Engineer: The site on this GatB/YqeY domain-containing protein mixes greasy methionines and exposed helical glycines with lysine, arginine and amide side chains. How does a nanobody cover the nonpolar surface while satisfying the polar groups? Both chains are numbered sequentially, with no antibody numbering scheme.

Target: MEKAEQEIKILNEFLPQQLSAEELRVLVQEAVQESGASSMAEIGKVMGALMPKIRGRADGKQANQIVRELLGAE

Starting nanobody: QVQLVESGGGLVQPGGSLRLSCAASGITSDDYDMGWYRQAPGKQRELVARSFSDGSTYYADSVKGRFTISRDNDKSTVYLQMNSLKPEDTAVYYCNIDDFSGDNYGVIISWGQGTQVTVSS

Backbone model:
């Protein structure tokens, strides 16, 4: 039991902490709410709230693209 | 620290053209967006055009077909070619950069001091 728990813990810690597109989109939605941005004019505020949340687990250009999709909806 | 130097504003007749330039210094990668905003007296600042880090662009509906944004990554410089200028384009134009190359510690947002564009006969 203890050995199996350590192996599971080690495997989880070894796995890359890369975000899926769906996980990243959730963080983008949170960043939009936190920043108060409502349009493309305010994308910089969203990026400022978003980048600390991803902490190297997603590419900044990819994150920027998803933010543009959400701010451009509607 | 990112610093912005704007140029190219002035007085022009309706139908005329101007080319704005904005050079950024202190940039260490191409993970940044650059763009132009404008503010006319008594109005809120509005986005005019934006050049994204992946090479794509955005234009406000009011300037589509008349303005062209372009980017020179080697010089960290963005240009706004403004053609068919109208009196309603009169405003202070501000350059903006959003630099997100800082290893996910946020975005450095910088603005220029603005350059006046006046379209009048």

Analyst: All structures and outcomes here are model predictions, untested by experiment. At the start, the binder's CDR3 lies against target Gly44, Met47, Gly48 and Met51. Aspartates in CDR1 and CDR2 meet target Lys61, Asn64 and Arg68, while the framework touches target Met40 and Ala41. The best design so far serves as the template for each variant.

Engineer: What does Asp33Tyr+Phe100Trp+Asn104Val do?

Analyst: It ranks far worse, with no reliable pose. In the template, binder Asp33 in CDR1 hydrogen-bonds to target Asn64, and Phe100 in CDR3 packs against target Met47 and Met51, among others. Enlarging both may crowd the interface, but the three substitutions cannot be separated.

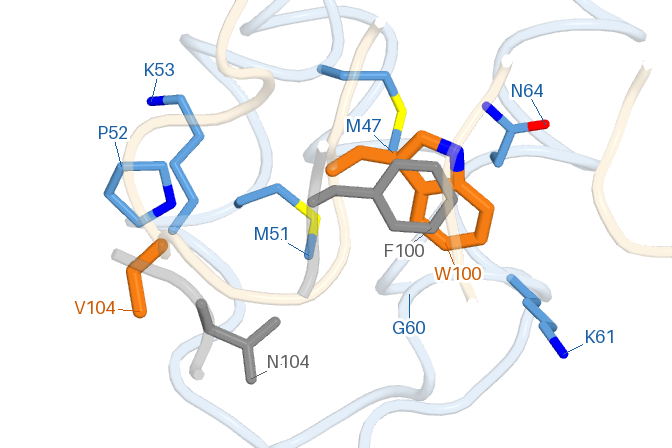
Phe100Trp and Asn104Val overlaid on the template pose near target Met47, Met51 and Asn64, with old side chains gray, new ones orange and target residues blue. Throughout, dashed lines are the polar contacts of just the one model drawn; only those that persist from model to model count as bonds in the text.

Engineer: And Arg50Leu+Gly106Phe?

Analyst: Far worse, and the binder cannot be placed confidently. Its Arg50 in CDR2 rests on target Ile43, while Gly106 in CDR3 grazes target Met51 and Pro52, where a ring may not fit.

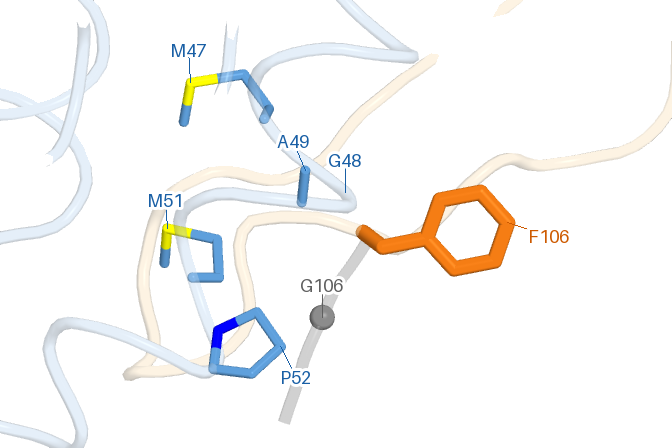
Gly106Phe overlaid on the template pose near target Met51 and Pro52.

Engineer: How about Asp31Ile+Asp54Arg?

Analyst: This ranks far worse and leaves the pose uncertain. Binder Asp31 and Asp54 form salt bridges with target Lys61 and Arg68, respectively. Both acids disappear, and the new arginine would probably face a like charge.

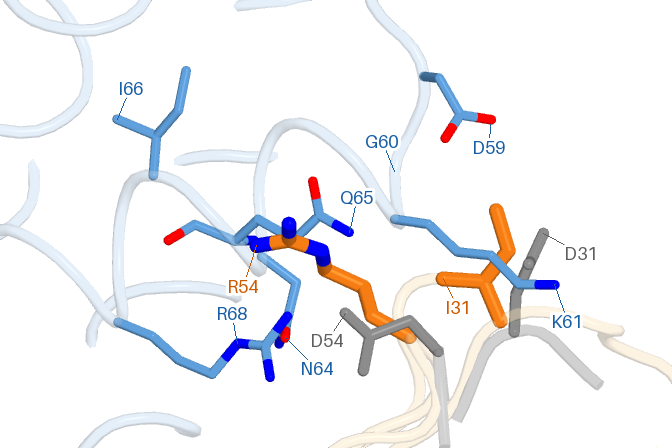
Asp31Ile and Asp54Arg overlaid on the template pose near target Lys61 and Arg68.

Engineer: What about Ser53Asp+Asn104Asp?

Analyst: The ranking is far worse, without a dependable pose. Binder Ser53 in CDR2 touches target Lys61, and Asn104 brushes target Arg55. Acids look complementary there, so the contacts don't explain the result.

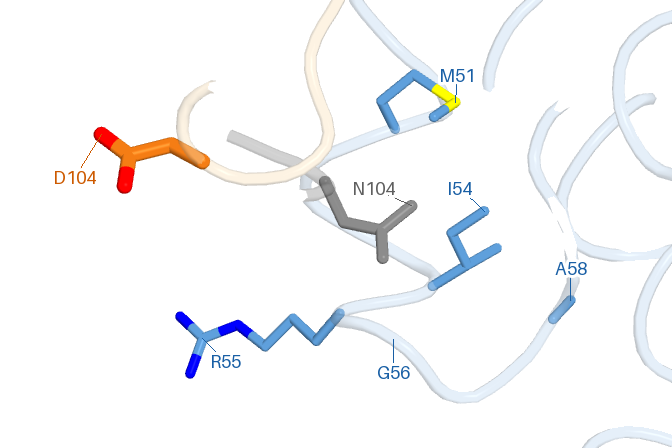
Asn104Asp overlaid on the template pose near target Arg55.

Engineer: How does Asp31Glu+Tyr58Arg fare?

Analyst: Far worse, with no convincing placement. Glutamate retains the charge that binder Asp31 offers target Lys61 but lengthens its reach. Arginine replaces the CDR2 ring lying on target Met40, perhaps a poor trade beside a nonpolar side chain.

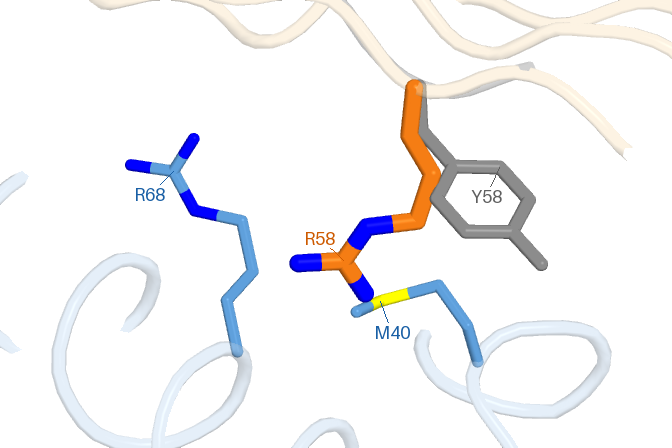
Tyr58Arg overlaid on the template pose near target Met40 and Arg68.

Engineer: What happens with Phe100Trp+Asn104Arg?

Analyst: It ranks better and becomes the template. Binder Trp100 keeps the packing on target Met47, Met51, Gly60 and Asn64, though not Lys61, while Arg104 only skims target Arg55, as asparagine did. The broader ring plausibly covers the methionines more fully, although its effect isn't isolated. Tryptophan alone evidently doesn't account for the first variant's result.

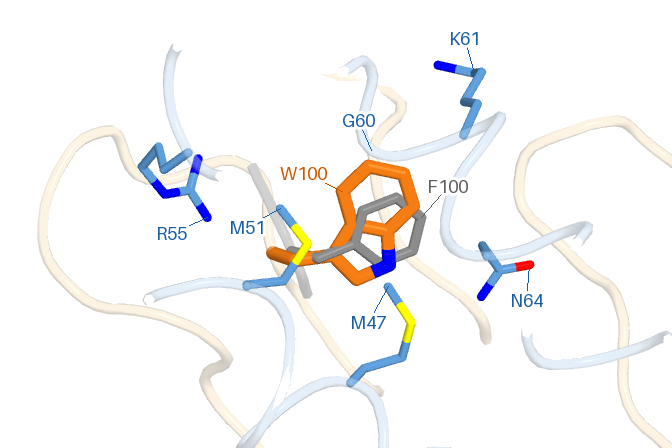
Phe100Trp beside target Met47, Met51, Gly60 and Asn64.

Engineer: And Phe52Gln+Asp98Asn?

Analyst: That pair ranks far worse, and no clear pose emerges. Binder Phe52 in CDR2 packs on target Met40 and Arg68, and glutamine lacks its flat nonpolar face. Asp98 in CDR3 has only marginal contact with target Ile43 and Gly44, making the lost ring the likelier cause.

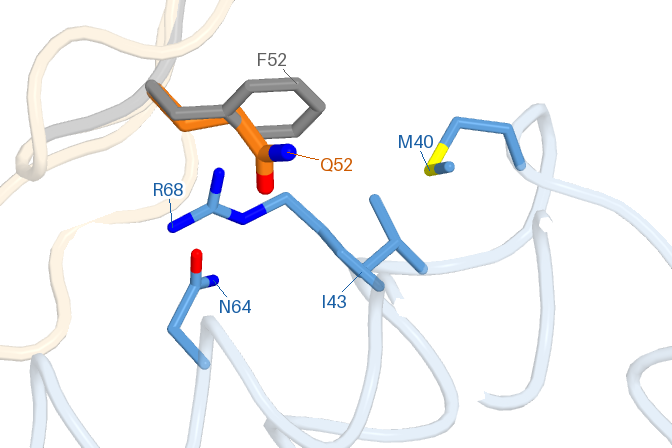
Phe52Gln overlaid on the template pose near target Met40 and Arg68.

Engineer: What comes of Asp31Gln+Trp100Tyr?

Analyst: A worse ranking. Binder Gln31 trades the salt bridge with target Lys61 for a hydrogen bond to its backbone. Tyr100 touches the same residues as tryptophan, using a smaller ring. Either lost charge or reduced coverage could matter.

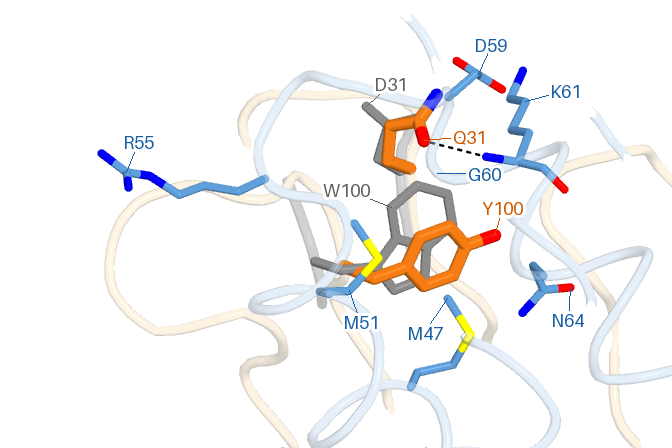
Asp31Gln and Trp100Tyr with target Lys61, Met47 and Met51.

Engineer: How about Asp33Gln+Asp103Tyr?

Analyst: It ranks far worse, lacking a trustworthy pose. Binder Asp103 in CDR3 has no persistent target contact, so suspicion falls on disturbing the hydrogen bond from Asp33 to target Asn64. A change in loop shape is also possible.

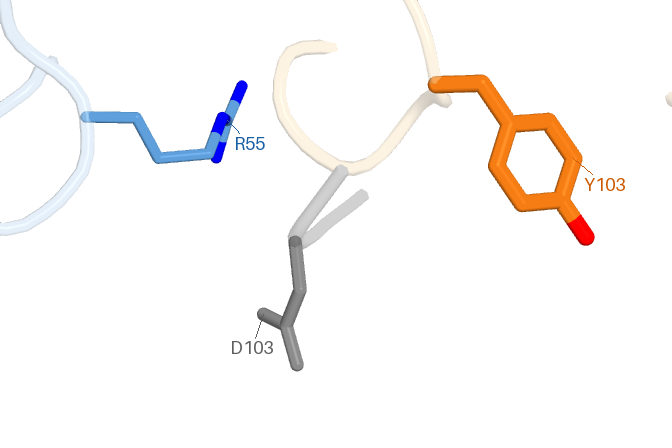
Asp103Tyr overlaid on the template pose near target Arg55.

Engineer: Where does Arg104His+Ile109Leu land?

Analyst: It ranks worse. Binder His104 still grazes target Arg55, and Leu109 in CDR3 still packs on target Gly44. Isoleucine's branching might fit better, but these unchanged contacts offer no explanation.

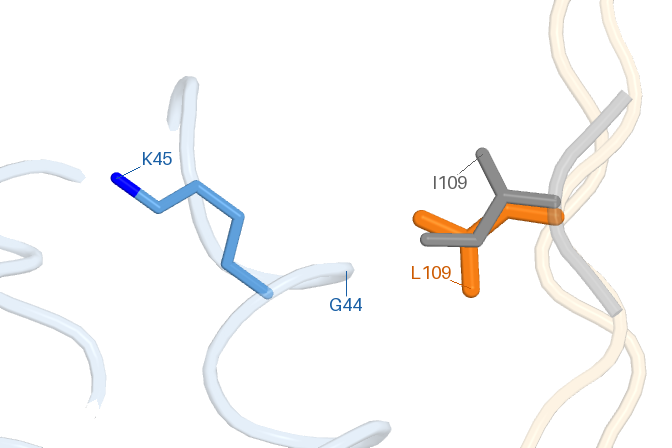
Ile109Leu beside target Gly44 and Lys45.

Engineer: What does Ser56Gly+Gly106Ser do?

Analyst: This ranks better, and both substitutions enter the template. Binder position 56 in CDR2 loses its hydrogen bond to target Arg68. Position 106 loses a backbone hydrogen bond to target Arg55 and just brushes Met51. The contacts don't explain the gain, though altered loop flexibility might.

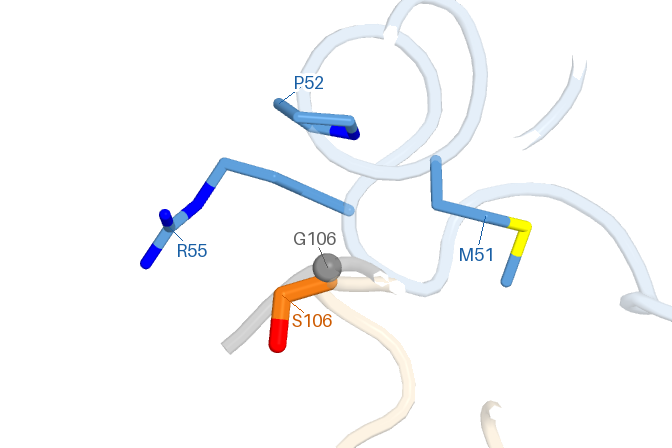
Gly106Ser near target Met51, Pro52 and Arg55.

Engineer: And Asp33Glu+Tyr58Asp+Arg104Pro?

Analyst: It ranks worse, and the pose shifts. Binder Glu33 pairs with target Lys61 instead of Asn64, while Asp30 loses its bridge to that lysine. Asp58 gives up target Met40, and Pro104 remains peripheral. Framework Tyr37 moves from target Ala41 to Met40 and Arg68. The new contacts apparently don't repay those lost.

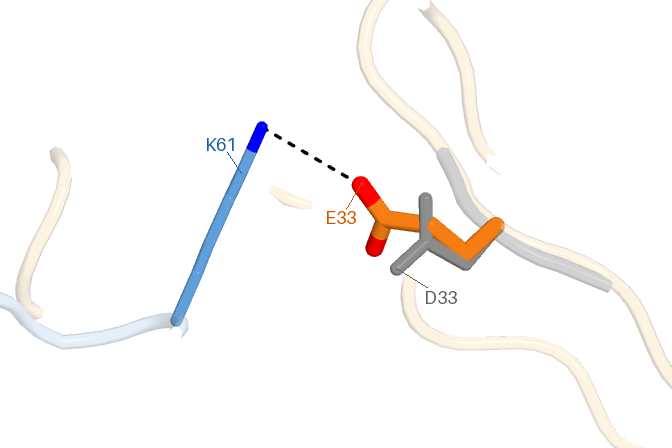
Asp33Glu beside target Lys61, with the old binder overlaid on the new pose.

Engineer: What about Asp54Ser+Ser106His?

Analyst: The result ranks far worse. Binder Ser54 hydrogen-bonds to target Asn64 and Gln65, but the salt bridge to Arg68 is gone. His106 makes no lasting contact, and binder Ser53 and Trp100 lose contact with target Lys61 and Gly60, respectively. Neutral hydrogen bonds may be a poor replacement for that charge pair.

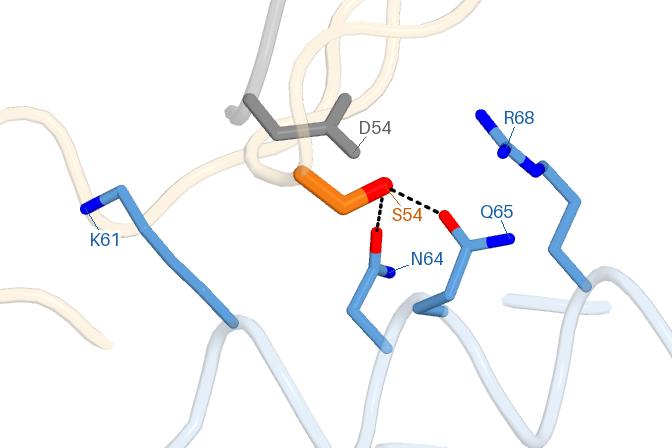
Asp54Ser among target Asn64, Gln65 and Arg68.

Engineer: How does Arg50Met+Asp98Ile+Tyr105Gly fare?

Analyst: It ranks better, giving a new template. Where aspartate hardly reached, binder Ile98 packs on target Ile43, Gly44 and Met47. Met50 loosens its contact with target Ile43, and Gly105 in CDR3 gives up packing on target Arg55. Binder Ser53 gains a hydrogen bond to target Lys61, while Val107 leaves Met47. Replacing an acid with hydrocarbon on a nonpolar patch is an appealing explanation, though all three changes come together.

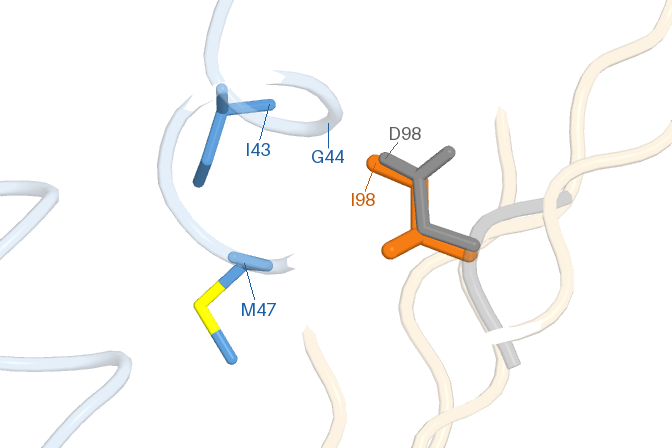
Asp98Ile against target Ile43, Gly44 and Met47.

Engineer: What happens with Asp30Asn+Asp33Pro?

Analyst: The ranking is worse. Binder Asn30 in CDR1 loses the salt bridge to target Lys61, Pro33 cannot keep the hydrogen bond to target Asn64, and Ser53 also leaves the lysine. Added packing from binder Asp31, Met50 and Trp100 seems insufficient to compensate.

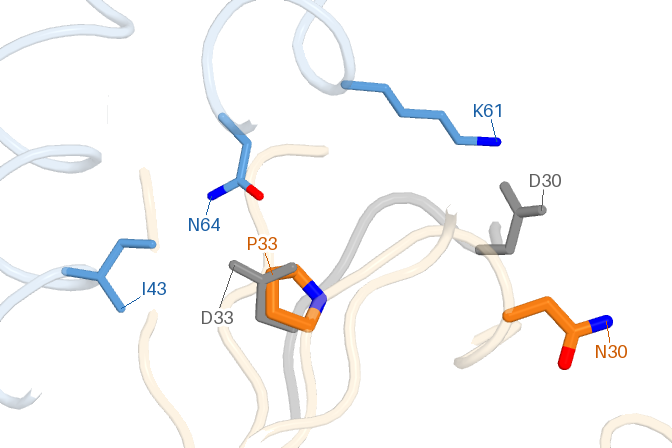
Asp30Asn and Asp33Pro near target Lys61 and Asn64.

Engineer: And Asp33Glu+Tyr58Thr+Val107Met?

Analyst: Far worse, with the binding pose unresolved. The variant lengthens the binder's partner for target Asn64, removes the ring on target Met40 and puts a longer chain where Val107 meets target Gly48 and Met51. Any of these could spoil the fit.

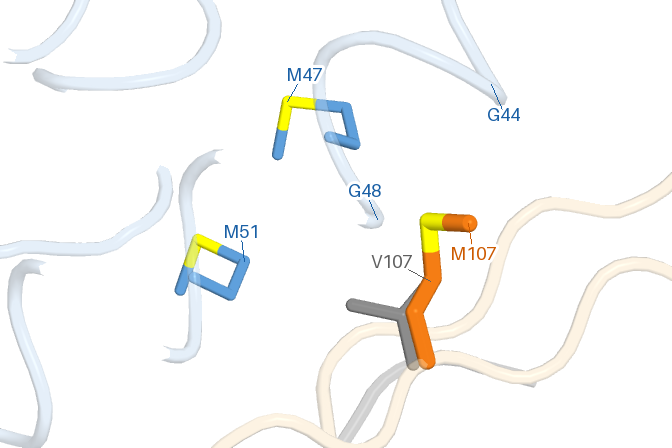
Val107Met overlaid on the template pose near target Gly48 and Met51.

Engineer: What does Trp100Phe+Gly105Tyr do?

Analyst: It ranks far worse, although both are starting residues. Binder Phe100 reaches target Lys61 but loses Met51, and Tyr105 packs on target Arg55 and Gly56. Binder Val107 regains target Met47, yet hydrogen bonds from Ser53 to target Lys61 and Asp54 to target Gln65 vanish. This is consistent with a preference for tryptophan, though tyrosine may also displace the loop.

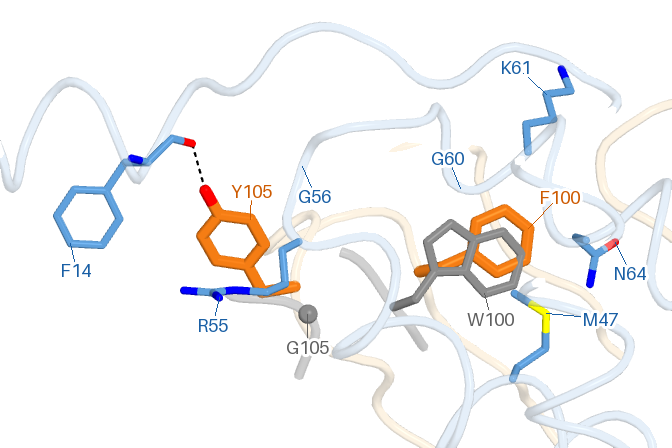
Trp100Phe and Gly105Tyr near target Met47, Arg55 and Lys61.

Engineer: Which design comes out best overall?

Analyst: The one carrying Arg50Met+Ser56Gly+Asp98Ile+Phe100Trp+Asn104Arg+Tyr105Gly+Gly106Ser. It ranks far better than the start and has a confidently predicted interface.

Final nanobody: QVQLVESGGGLVQPGGSLRLSCAASGITSDDYDMGWYRQAPGKQRELVAMSFSDGGTYYADSVKGRFTISRDNDKSTVYLQMNSLKPEDTAVYYCNIIDWSGDRGSVIISWGQGTQVTVSS

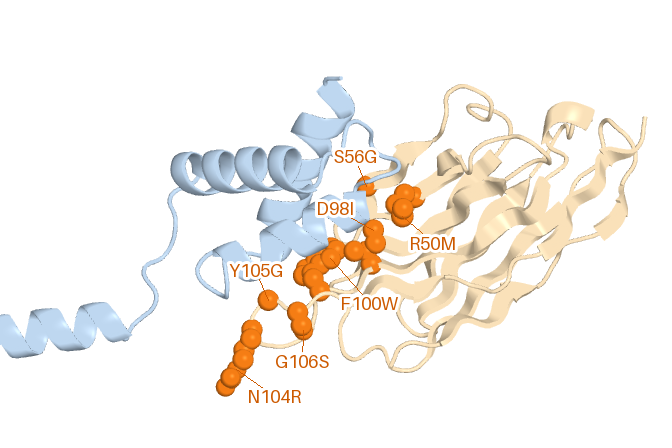
The final complex, with the target pale blue, the binder pale orange and side chains that differ from the start as orange spheres.

Engineer: What does this target want from a binder?

Analyst: The predictions favor nonpolar CDR3 side chains on the helical face: Trp100 over target Met47 and Met51, Ile98 on target Ile43 and Gly44, and Val107 and Ile109 against the target's glycines. Binder Tyr37, Leu47 and Tyr58 cover the target's Met40 and Ala41 loop, while Phe52 lies on target Arg68.

They also favor short polar partners alongside: binder Asp30, Asp31 and Ser53 for target Lys61, Asp33 for target Asn64, and Asp54 for target Gln65 and Arg68. Variants that neutralize or lengthen these acids, remove the rings at binder positions 52 or 58, or add a ring at 106 all rank worse. Since substitutions always come in groups, these are patterns to avoid rather than proven individual effects.